# Side-chain swaps in a nanobody against Chemical-damaging agent resistance protein C

The target is Chemical-damaging agent resistance protein C, or a domain of it: MSPMAKGANIALQRELPNLTGVVFGVDWETGGERVLDDNLTLLTVLVGANGQALSPQHVVYFNQLVSADLSTAQLEQALGSDDEQVEVELSEVPDEVAKVVFVLYLSEGSGSSRHLGQLKSLVVRLLNLDGGASIISSVDLADDLTSESALKLAELYRHAGQWKLRVLGMGYSSGLAGVAKEYGVPL

The binder starts as this nanobody, numbered sequentially along the chain: QVQLVESGGGSVQAGGSLRLSCVASGDIDLVNIYGWFRQAPGKEREGVAALSKSGDVLYYADSVKGRFTVSLDNAKNTVYLQMNSLKPEDTALYYCAARILRLGADEPPPGSTYWGQGTQVTVSA

The two are predicted to dock like this:
């Protein structure tokens, strides 16, 4: 299957009718730059129909490894080549959640001299939670980045009672603060 | 399969305390997260607290912060919820939950989350 371009979407359950859950994986390459590597963070937000996180406990990252509803959990240690992985048991995601949004950001500890444009490559993928088979992977999302310190990678969303994935690659010039403002999360 | 059995519910006056217990058995090596949930009559089920299998607290609901404490005794495979300064609004059926890691597990059981039957907590004004 060809890599998904920015803006592309896929109807997951049309492709895989028995799909109950997925793993969202992020594979970045920093070229060995340790400060950059040490400060990259995957953030997952469970977003309601009003465009806001359902609550502060519906945000998943290294300091809160599971959503309050338990459907979404970040692995403490990613398997295989991914740097971070998040399990989403789609069948257990509450009806109030309109979408699950995946964001990569650089923490404030990296300083103003670090940004996502320094990445050598950035690819996301989706695995079937049952057995770990690859469903999709993206094109390199780092190609167009310059000074951004946060990037909306992709989102899972419901359409006509089924789950879809959209690849985004949308940068935030204001970094994590822009993400927090958009989704109403206290980071 | 993971089996969860809650206990410790009951009736108490406002301002009182209760301690809930949840004994886990079965395929507990697959569990990475334990949680407490509650459902009041006419309301949706809500998350109360969760912790990792290593005992680290992952979250508390805002409505219970400072009043409730979740903990784990791995030697007894038992999750506790200490509930202090109870209010009538805390009246609910309280459920224990366990979430398993499915990626990389040999023959994982179906679904990611397992639930107990619940234990009733009733707080009188």
């Amino acid at each position: 299957m060809s890599p998904m371009a920015k803006g592309a979407n896929i109807a997951l359950q049309r492709e895989l009718p028995n799909l109950t859950g997925v793993v969202f994986g992020v594979d970045w390459e920093t070229g060995g730059e340790r400060v950059l590597d040490d400060n990259l963070t995957l953030l997952t937000v469970l977003v309601g129909a009003n465009g806001q996180a359902l609550s502060p406990q519906h945000v998943v990252y290294f300091n809160q490894l599971v959503s309050a509803d338990l459907s979404t959990a970040q692995l403490e240690q990613a398997l295989g080549s991914d740097d971070e992985q998040v399990e989403v048991e789609l069948s257990e995601v509450p009806d109030e959640v309109a979408k699950v949004v995946f964001v990569l950001y650089l923490s404030e500890g990296s300083g103003s001299s670090r940004h996502l444009g320094q990445l050598k490559s950035l690819v996301v993928r989706l695995l079937n939670l049952d057995g770990g088979a690859s469903i999709i992977s993206s094109v390199d999302l780092a190609d167009d980045l310059t000074s951004e310190s946060a990037l909306k990678l992709a989102e899972l969303y419901r359409h006509a009672g089924q789950w879809k994935l959209r690849v985004l690659g949308m940068g935030y010039s204001s970094g994590l603060a822009g993400v927090a403002k958009e989704y109403g999360v206290p980071l | 399969q993971v089996q969860l059995v809650e206990s410790g519910g009951g009736s108490v006056q406002a301002g009182g305390s209760l301690r809930l217990s949840c004994v886990a058995s079965g395929d507990i090596d697959l569990v990475n997260i334990y949680g407490w949930f509650r459902q009041a009559p006419g309301k949706e089920r809500e998350g109360v607290a969760a912790l990792s299998k290593s005992g680290d607290v992952l979250y508390y609901a805002d409505s219970v912060k400072g009043r409730f404490t979740v903990s784990l005794d791995n030697a007894k495979n038992t999750v506790y919820l200490q509930m202090n300064s109870l209010k009538p609004e805390d009246t609910a059926l309280y459920y224990c939950a366990a979430r398993i890691l499915r990626l990389g597990a040999d023959e994982p059981p179906p679904g990611s989350t397992y639930w107990g039957q619940g234990t009733q907590v009733t707080v009188s004004a």

All structures here are models of the target with its binder, and the outcomes drawn from them are predicted, not measured.

1. The first trial, S112F in the binder's CDR3 loop, gives a large predicted loss. The serine rests against target E89 and hydrogen-bonds to it, while its backbone bonds to target E92. Phenylalanine leaves the complex without a reliable model, perhaps because a bulky ring with no hydroxyl suits this acidic spot poorly. The starting design remains the parent, the best design so far.

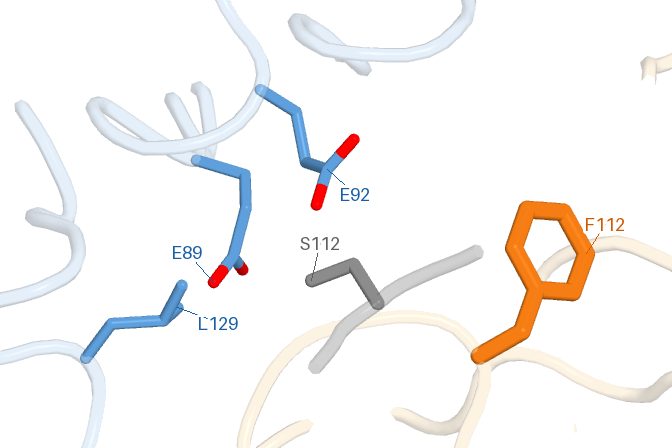
S112F beside target E89, E92 and L129, with the old side chain gray, the new one orange and target residues blue. Each close-up shows one of several predicted models, with close polar atoms joined by dashes; the description keeps to bonds found in a majority of the models.

2. With T113K, computed binding goes down sharply. This CDR3 threonine touches target L70 and hydrogen-bonds to target E92 through both side chain and backbone. Lysine might seem a natural partner for glutamate, yet the variant cannot be placed with confidence. A short hydroxyl side chain may matter more here than complementary charge.

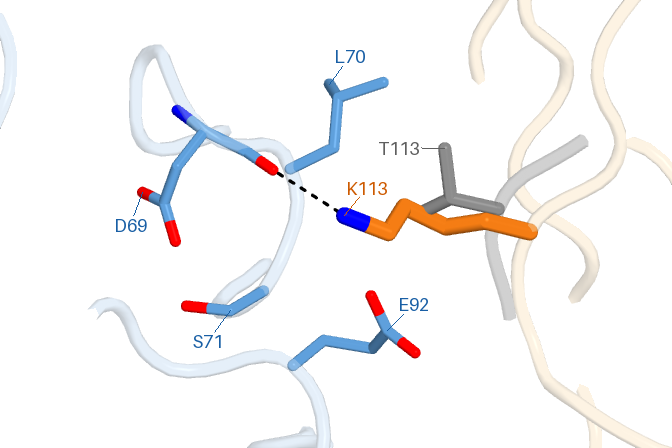
T113K with target D69, L70, S71 and E92.

3. The CDR3 swap R102S is predicted to weaken binding greatly. The arginine forms salt bridges with target E89 and D130, lies against target L129, and bonds through its backbone to target E87. The serine variant has no dependable pose, probably because it has neither the reach nor the charge to bridge those acids.

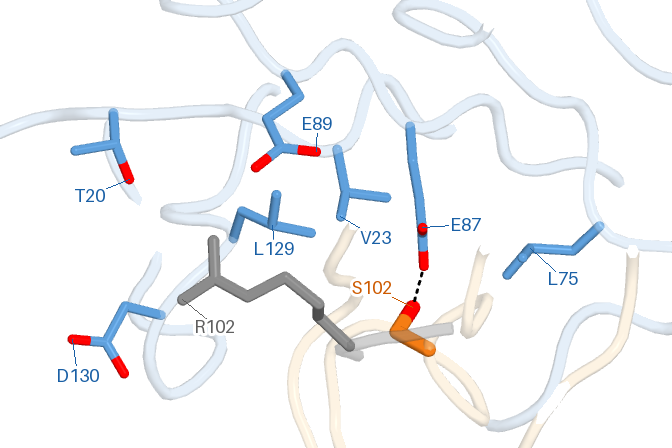
R102S among target E87, E89, L129 and D130.

4. Pairing Y59W in CDR2 with R99L in CDR3 leaves computed binding about level. Tryptophan keeps the tyrosine's contacts with target Q57 and A68, adds target Q64, and hydrogen-bonds to the target backbone at V66 instead of A68. Leucine only grazes the surface, giving up the arginine's salt bridge to target E87 and its bonds to the backbone of target L70 and S71. Elsewhere, binder D62 and R102 gain hydrogen bonds while binder S112 loosens. Gains may offset losses, but the swaps cannot be judged separately, and neither is kept.

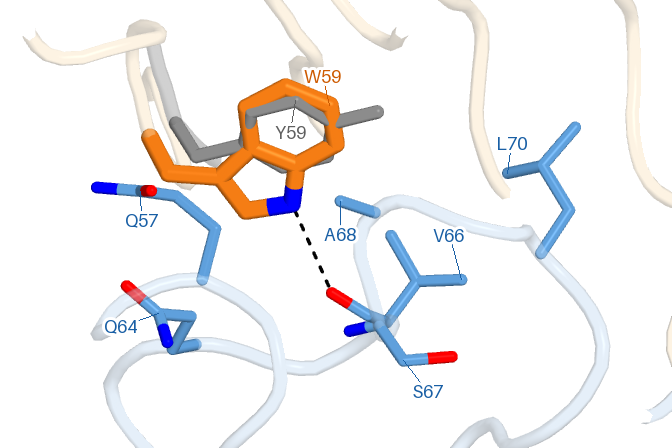
Y59W near target Q57, Q64, V66 and A68.

5. G111S, in CDR3, brings a predicted loss. The glycine only brushes target E89 and E92, and serine adds no firm contact. The cost appears next door, where binder S112 and T113 lose their backbone bonds to target E92 and T113 leaves target L70. This suggests that serine shifts the adjoining stretch of loop in this parent.

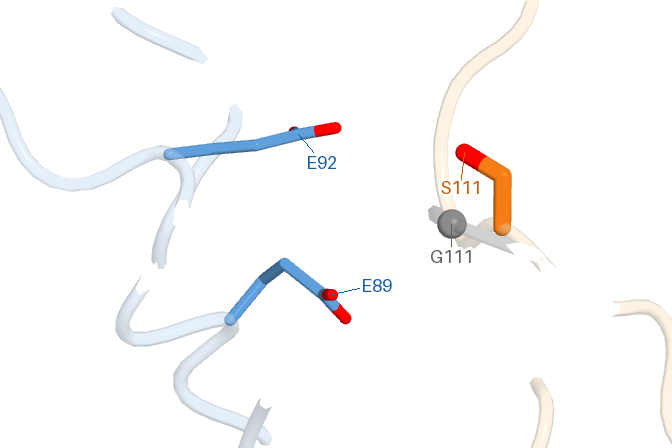
G111S beside target E89 and E92.

6. A variant carrying G111F is less likely to bind than the parent, by the model. A large hydrophobic ring may be a poor neighbour for target E89 and E92, which the glycine scarcely reaches. The pose is too uncertain for contacts to confirm this.

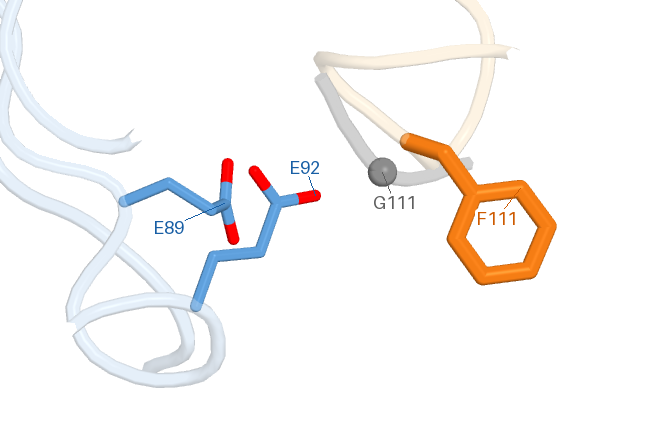
G111F beside target E89 and E92.

7. S112T sends computed binding far down. Threonine retains a hydroxyl like the one serine offers target E89, but no convincing complex emerges. Since phenylalanine also fares badly, the position seems to have little room for extra bulk, even a methyl group.

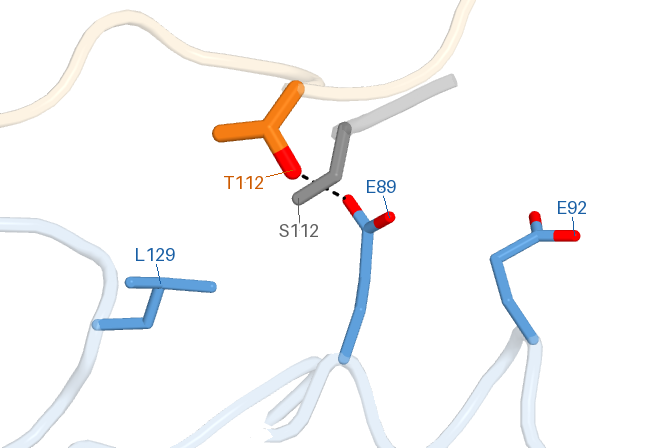
S112T with target E89, E92 and L129.

8. In CDR1, I33L produces a large predicted loss. Isoleucine sits against target V66, whereas the leucine variant has no trustworthy placement. The two side chains differ only in branching, so shape may be what counts, although this modest contact does not explain so large an effect.

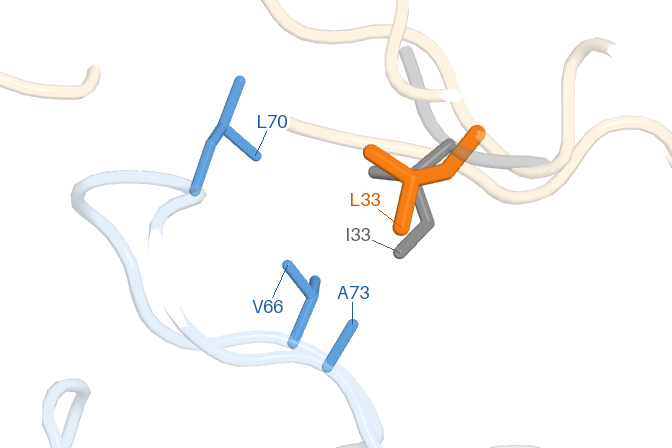
I33L near target V66, L70 and A73.

9. L103F, in CDR3, is predicted to strengthen binding. Leucine touches target V23 and L79 and makes a backbone hydrogen bond to target E87. Phenylalanine preserves all of this and also reaches target L75, L127 and L129. Fuller coverage of this hydrophobic patch apparently outweighs the contacts that binder R99, L101 and S112 lose with target A73, L75 and E92, respectively. The variant becomes the parent.

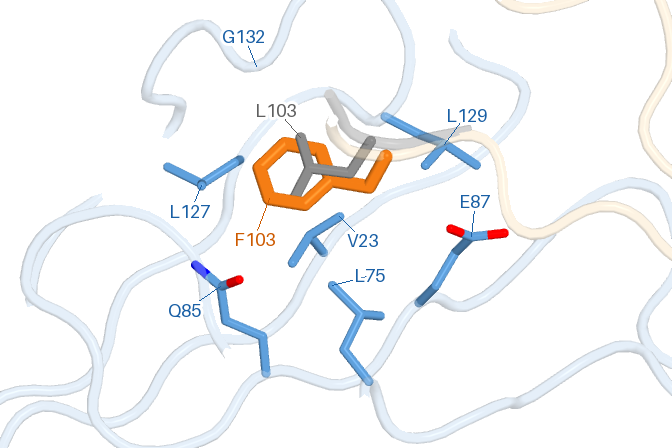
L103F among target V23, L75, E87, L127 and L129.

10. Together, K53S in CDR2 and G104I in CDR3 yield a predicted gain. Binder position 53 has no lasting contact with the target as either residue. At 104, glycine hardly meets target L79, while isoleucine settles against both L75 and L79, extending the hydrophobic contact beside binder F103. That is a plausible source of the gain, but neither swap is tested alone. Both are carried forward.

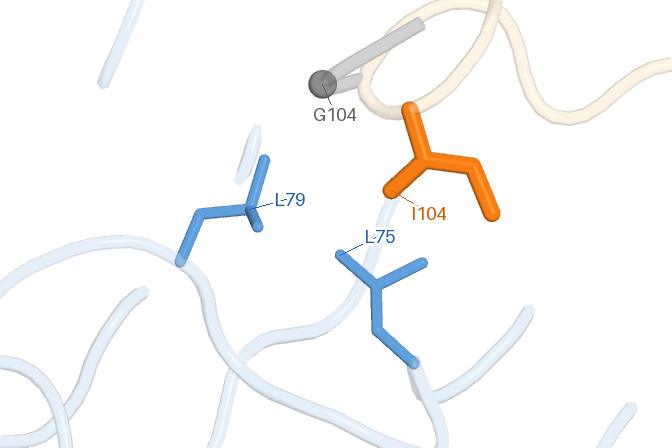
G104I with target L75 and L79.

11. Computed binding falls steeply when A97L and F103I are combined in CDR3. In the parent, binder A97 just skims target L70, and binder F103 spreads across target V23 and the surrounding leucines. The variant cannot be positioned reliably. Isoleucine may cover too little of the patch, or leucine may crowd position 97; the trial does not distinguish these.

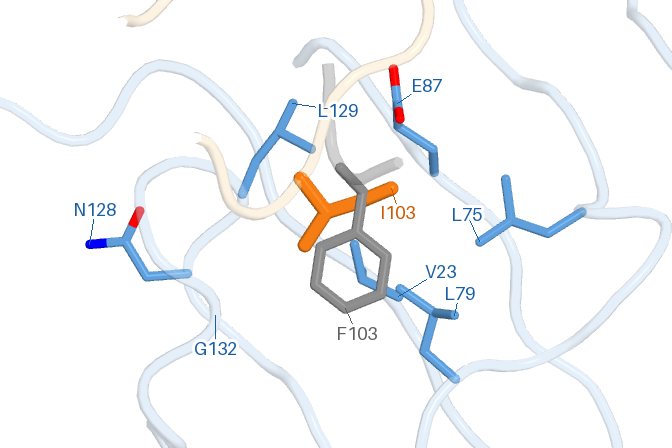
F103I, with the variant laid onto the parent's pose, near target V23, L75, L79 and L129.

12. G111E makes the nanobody more likely to bind, by the model. Glycine has no stable target contact in this parent, and glutamate merely brings a negative charge close to target E92, which would ordinarily be unfavorable. The contacts do not explain the gain. The swap is kept, and it shows that the earlier losses with serine and phenylalanine, in a different parent, do not make glycine essential.

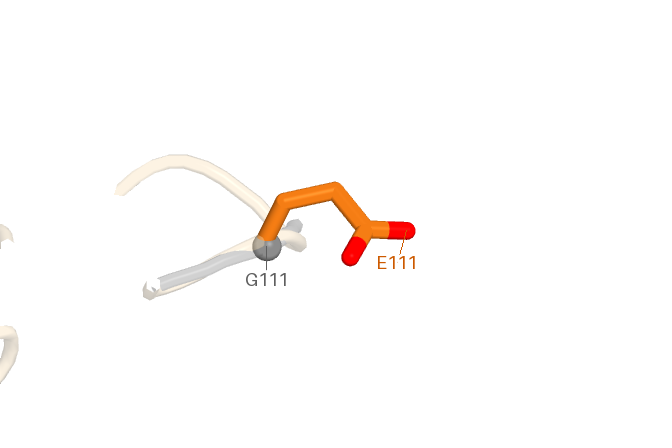
G111E, with no target residue near enough to be drawn.

13. Computed binding goes up with L58F in CDR2. Leucine contacts only target V66, whereas phenylalanine lies across target L65 as well. As at binder position 103, a broader ring appears to bury more of a nonpolar surface that leucine only partly covers. This variant is the new parent.

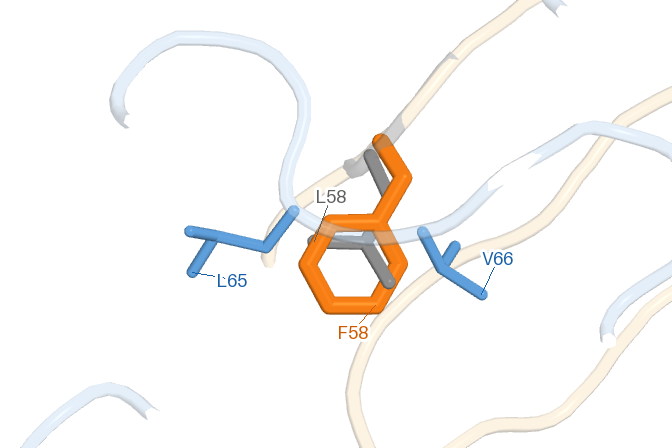
L58F beside target L65 and V66.

14. T113K, tried again on the present parent, is predicted to weaken binding. Lysine replaces the threonine's hydrogen bond to target E92 with a salt bridge, leans on target L70 and bonds to the backbone of target D69. However, binder S112 loses its own hydrogen bond to E92. The new contacts seemingly fail to repay the loss of the hydroxyl bonds, and threonine stays.

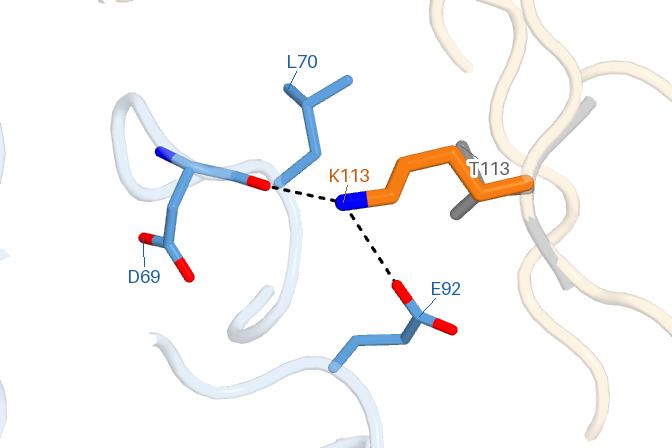
T113K with target D69, L70 and E92.

15. A large predicted loss follows from Y59A. The tyrosine lies along target Q57, V66 and A68 and hydrogen-bonds to the backbone of A68. Alanine makes only glancing contact with target Q57 and Q64. A methyl group is presumably too short to span this loop, and it offers no side-chain hydrogen bond.

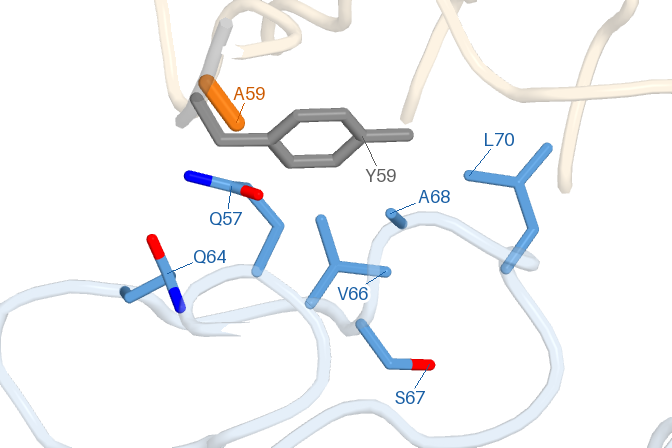
Y59A near target Q57, Q64, V66 and A68.

16. The CDR3 pair L101K and I104E makes binding far less likely, by the model. In the parent, binder L101 rests on target E87 and binder I104 on target L75 and L79. The charged variant finds no well-defined pose. Glutamate against two leucines is probably costly, and any attraction between lysine and target E87 does not rescue the pair, but either swap could be responsible.

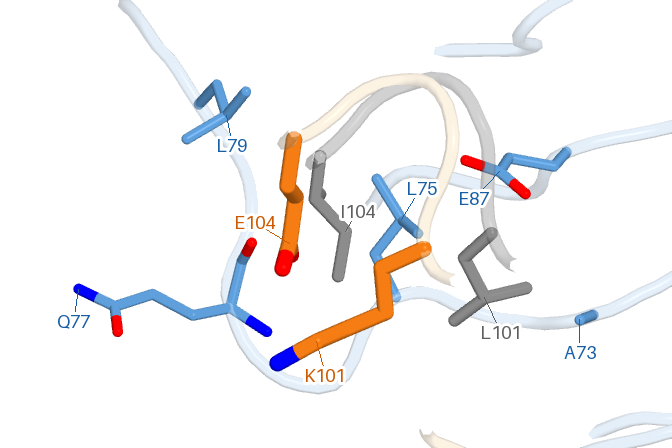
I104E and L101K among target A73, L75, L79 and E87.

17. A50G, in CDR2, is predicted to weaken binding severely. Neither residue holds a contact with the target, yet hydrogen bonds vanish elsewhere: from binder Y59 to target A68, binder D62 to target Q57, and binder R102 to target T20. The effect looks indirect, with the alanine perhaps bracing the nanobody's binding face in a way that flexible glycine cannot.

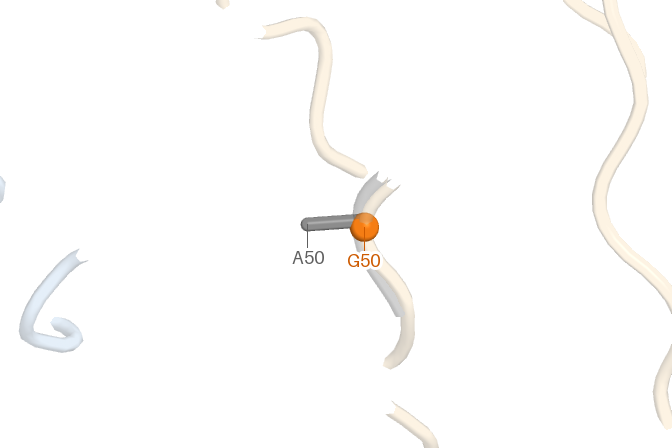
A50G, with the parent laid onto the variant's pose and no target residue near enough to be drawn.

18. With Y59P, computed binding goes down. Proline touches target Q64 but gives up the tyrosine's hold on target Q57, V66 and A68. Binder F37, D62 and R102 also lose contacts, while binder W115 meets target L70 and binder D56 approaches the like charge of target E76. As with alanine, losing the aromatic side chain is the likely cost, and the parent is retained.

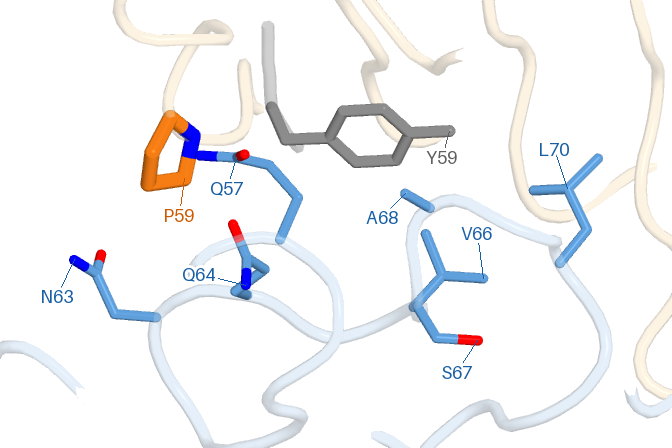
Y59P near target Q57, Q64, V66 and A68.

The best design is the parent from trial 13, carrying K53S, L58F, L103F, G104I and G111E. Its interface is modelled with confidence, and its predicted gain over the start is large.

Its sequence is: QVQLVESGGGSVQAGGSLRLSCVASGDIDLVNIYGWFRQAPGKEREGVAALSSSGDVFYYADSVKGRFTVSLDNAKNTVYLQMNSLKPEDTALYYCAARILRFIADEPPPESTYWGQGTQVTVSA

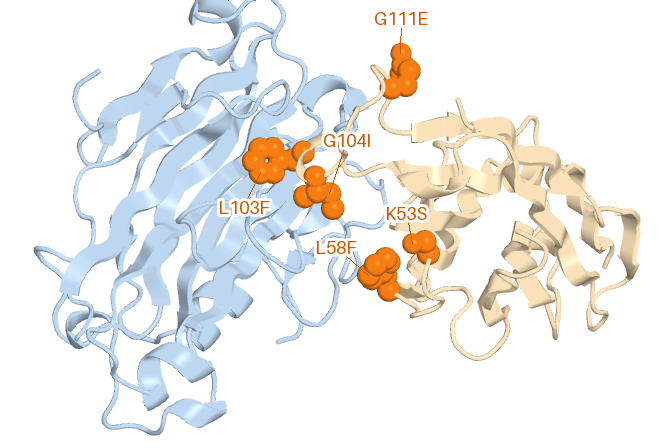
The whole final complex, with the target pale blue, the binder pale orange and side chains that differ from the start as orange spheres.

Against this target, the predictions favor broad hydrophobic side chains at two sites. Binder F103 and I104 cover the patch formed by target V23, L75, L79, L127 and L129. Binder F58, Y59 and I33 gather around target V66, with framework F37 against target A68 to L70. Position 59 appears to need an aromatic ring that can donate a hydrogen bond.

The target's acidic residues are best met, in the models, by arginines and small hydroxyl groups. Binder R102 bridges target E89 and D130, binder S112 bonds to target E89 and E92, and binder T113 also bonds to E92. Binder R99 pairs with target E87, although its replacement is tolerated alongside Y59W. Glutamate is favored at binder position 111 for reasons that remain unclear.

The predictions argue against shortening binder Y59 or R102, enlarging S112, placing lysine at 113, or charging 101 and 104 together. They also caution against treating small changes as safe, since I33L, S112T and A50G each bring a large predicted loss.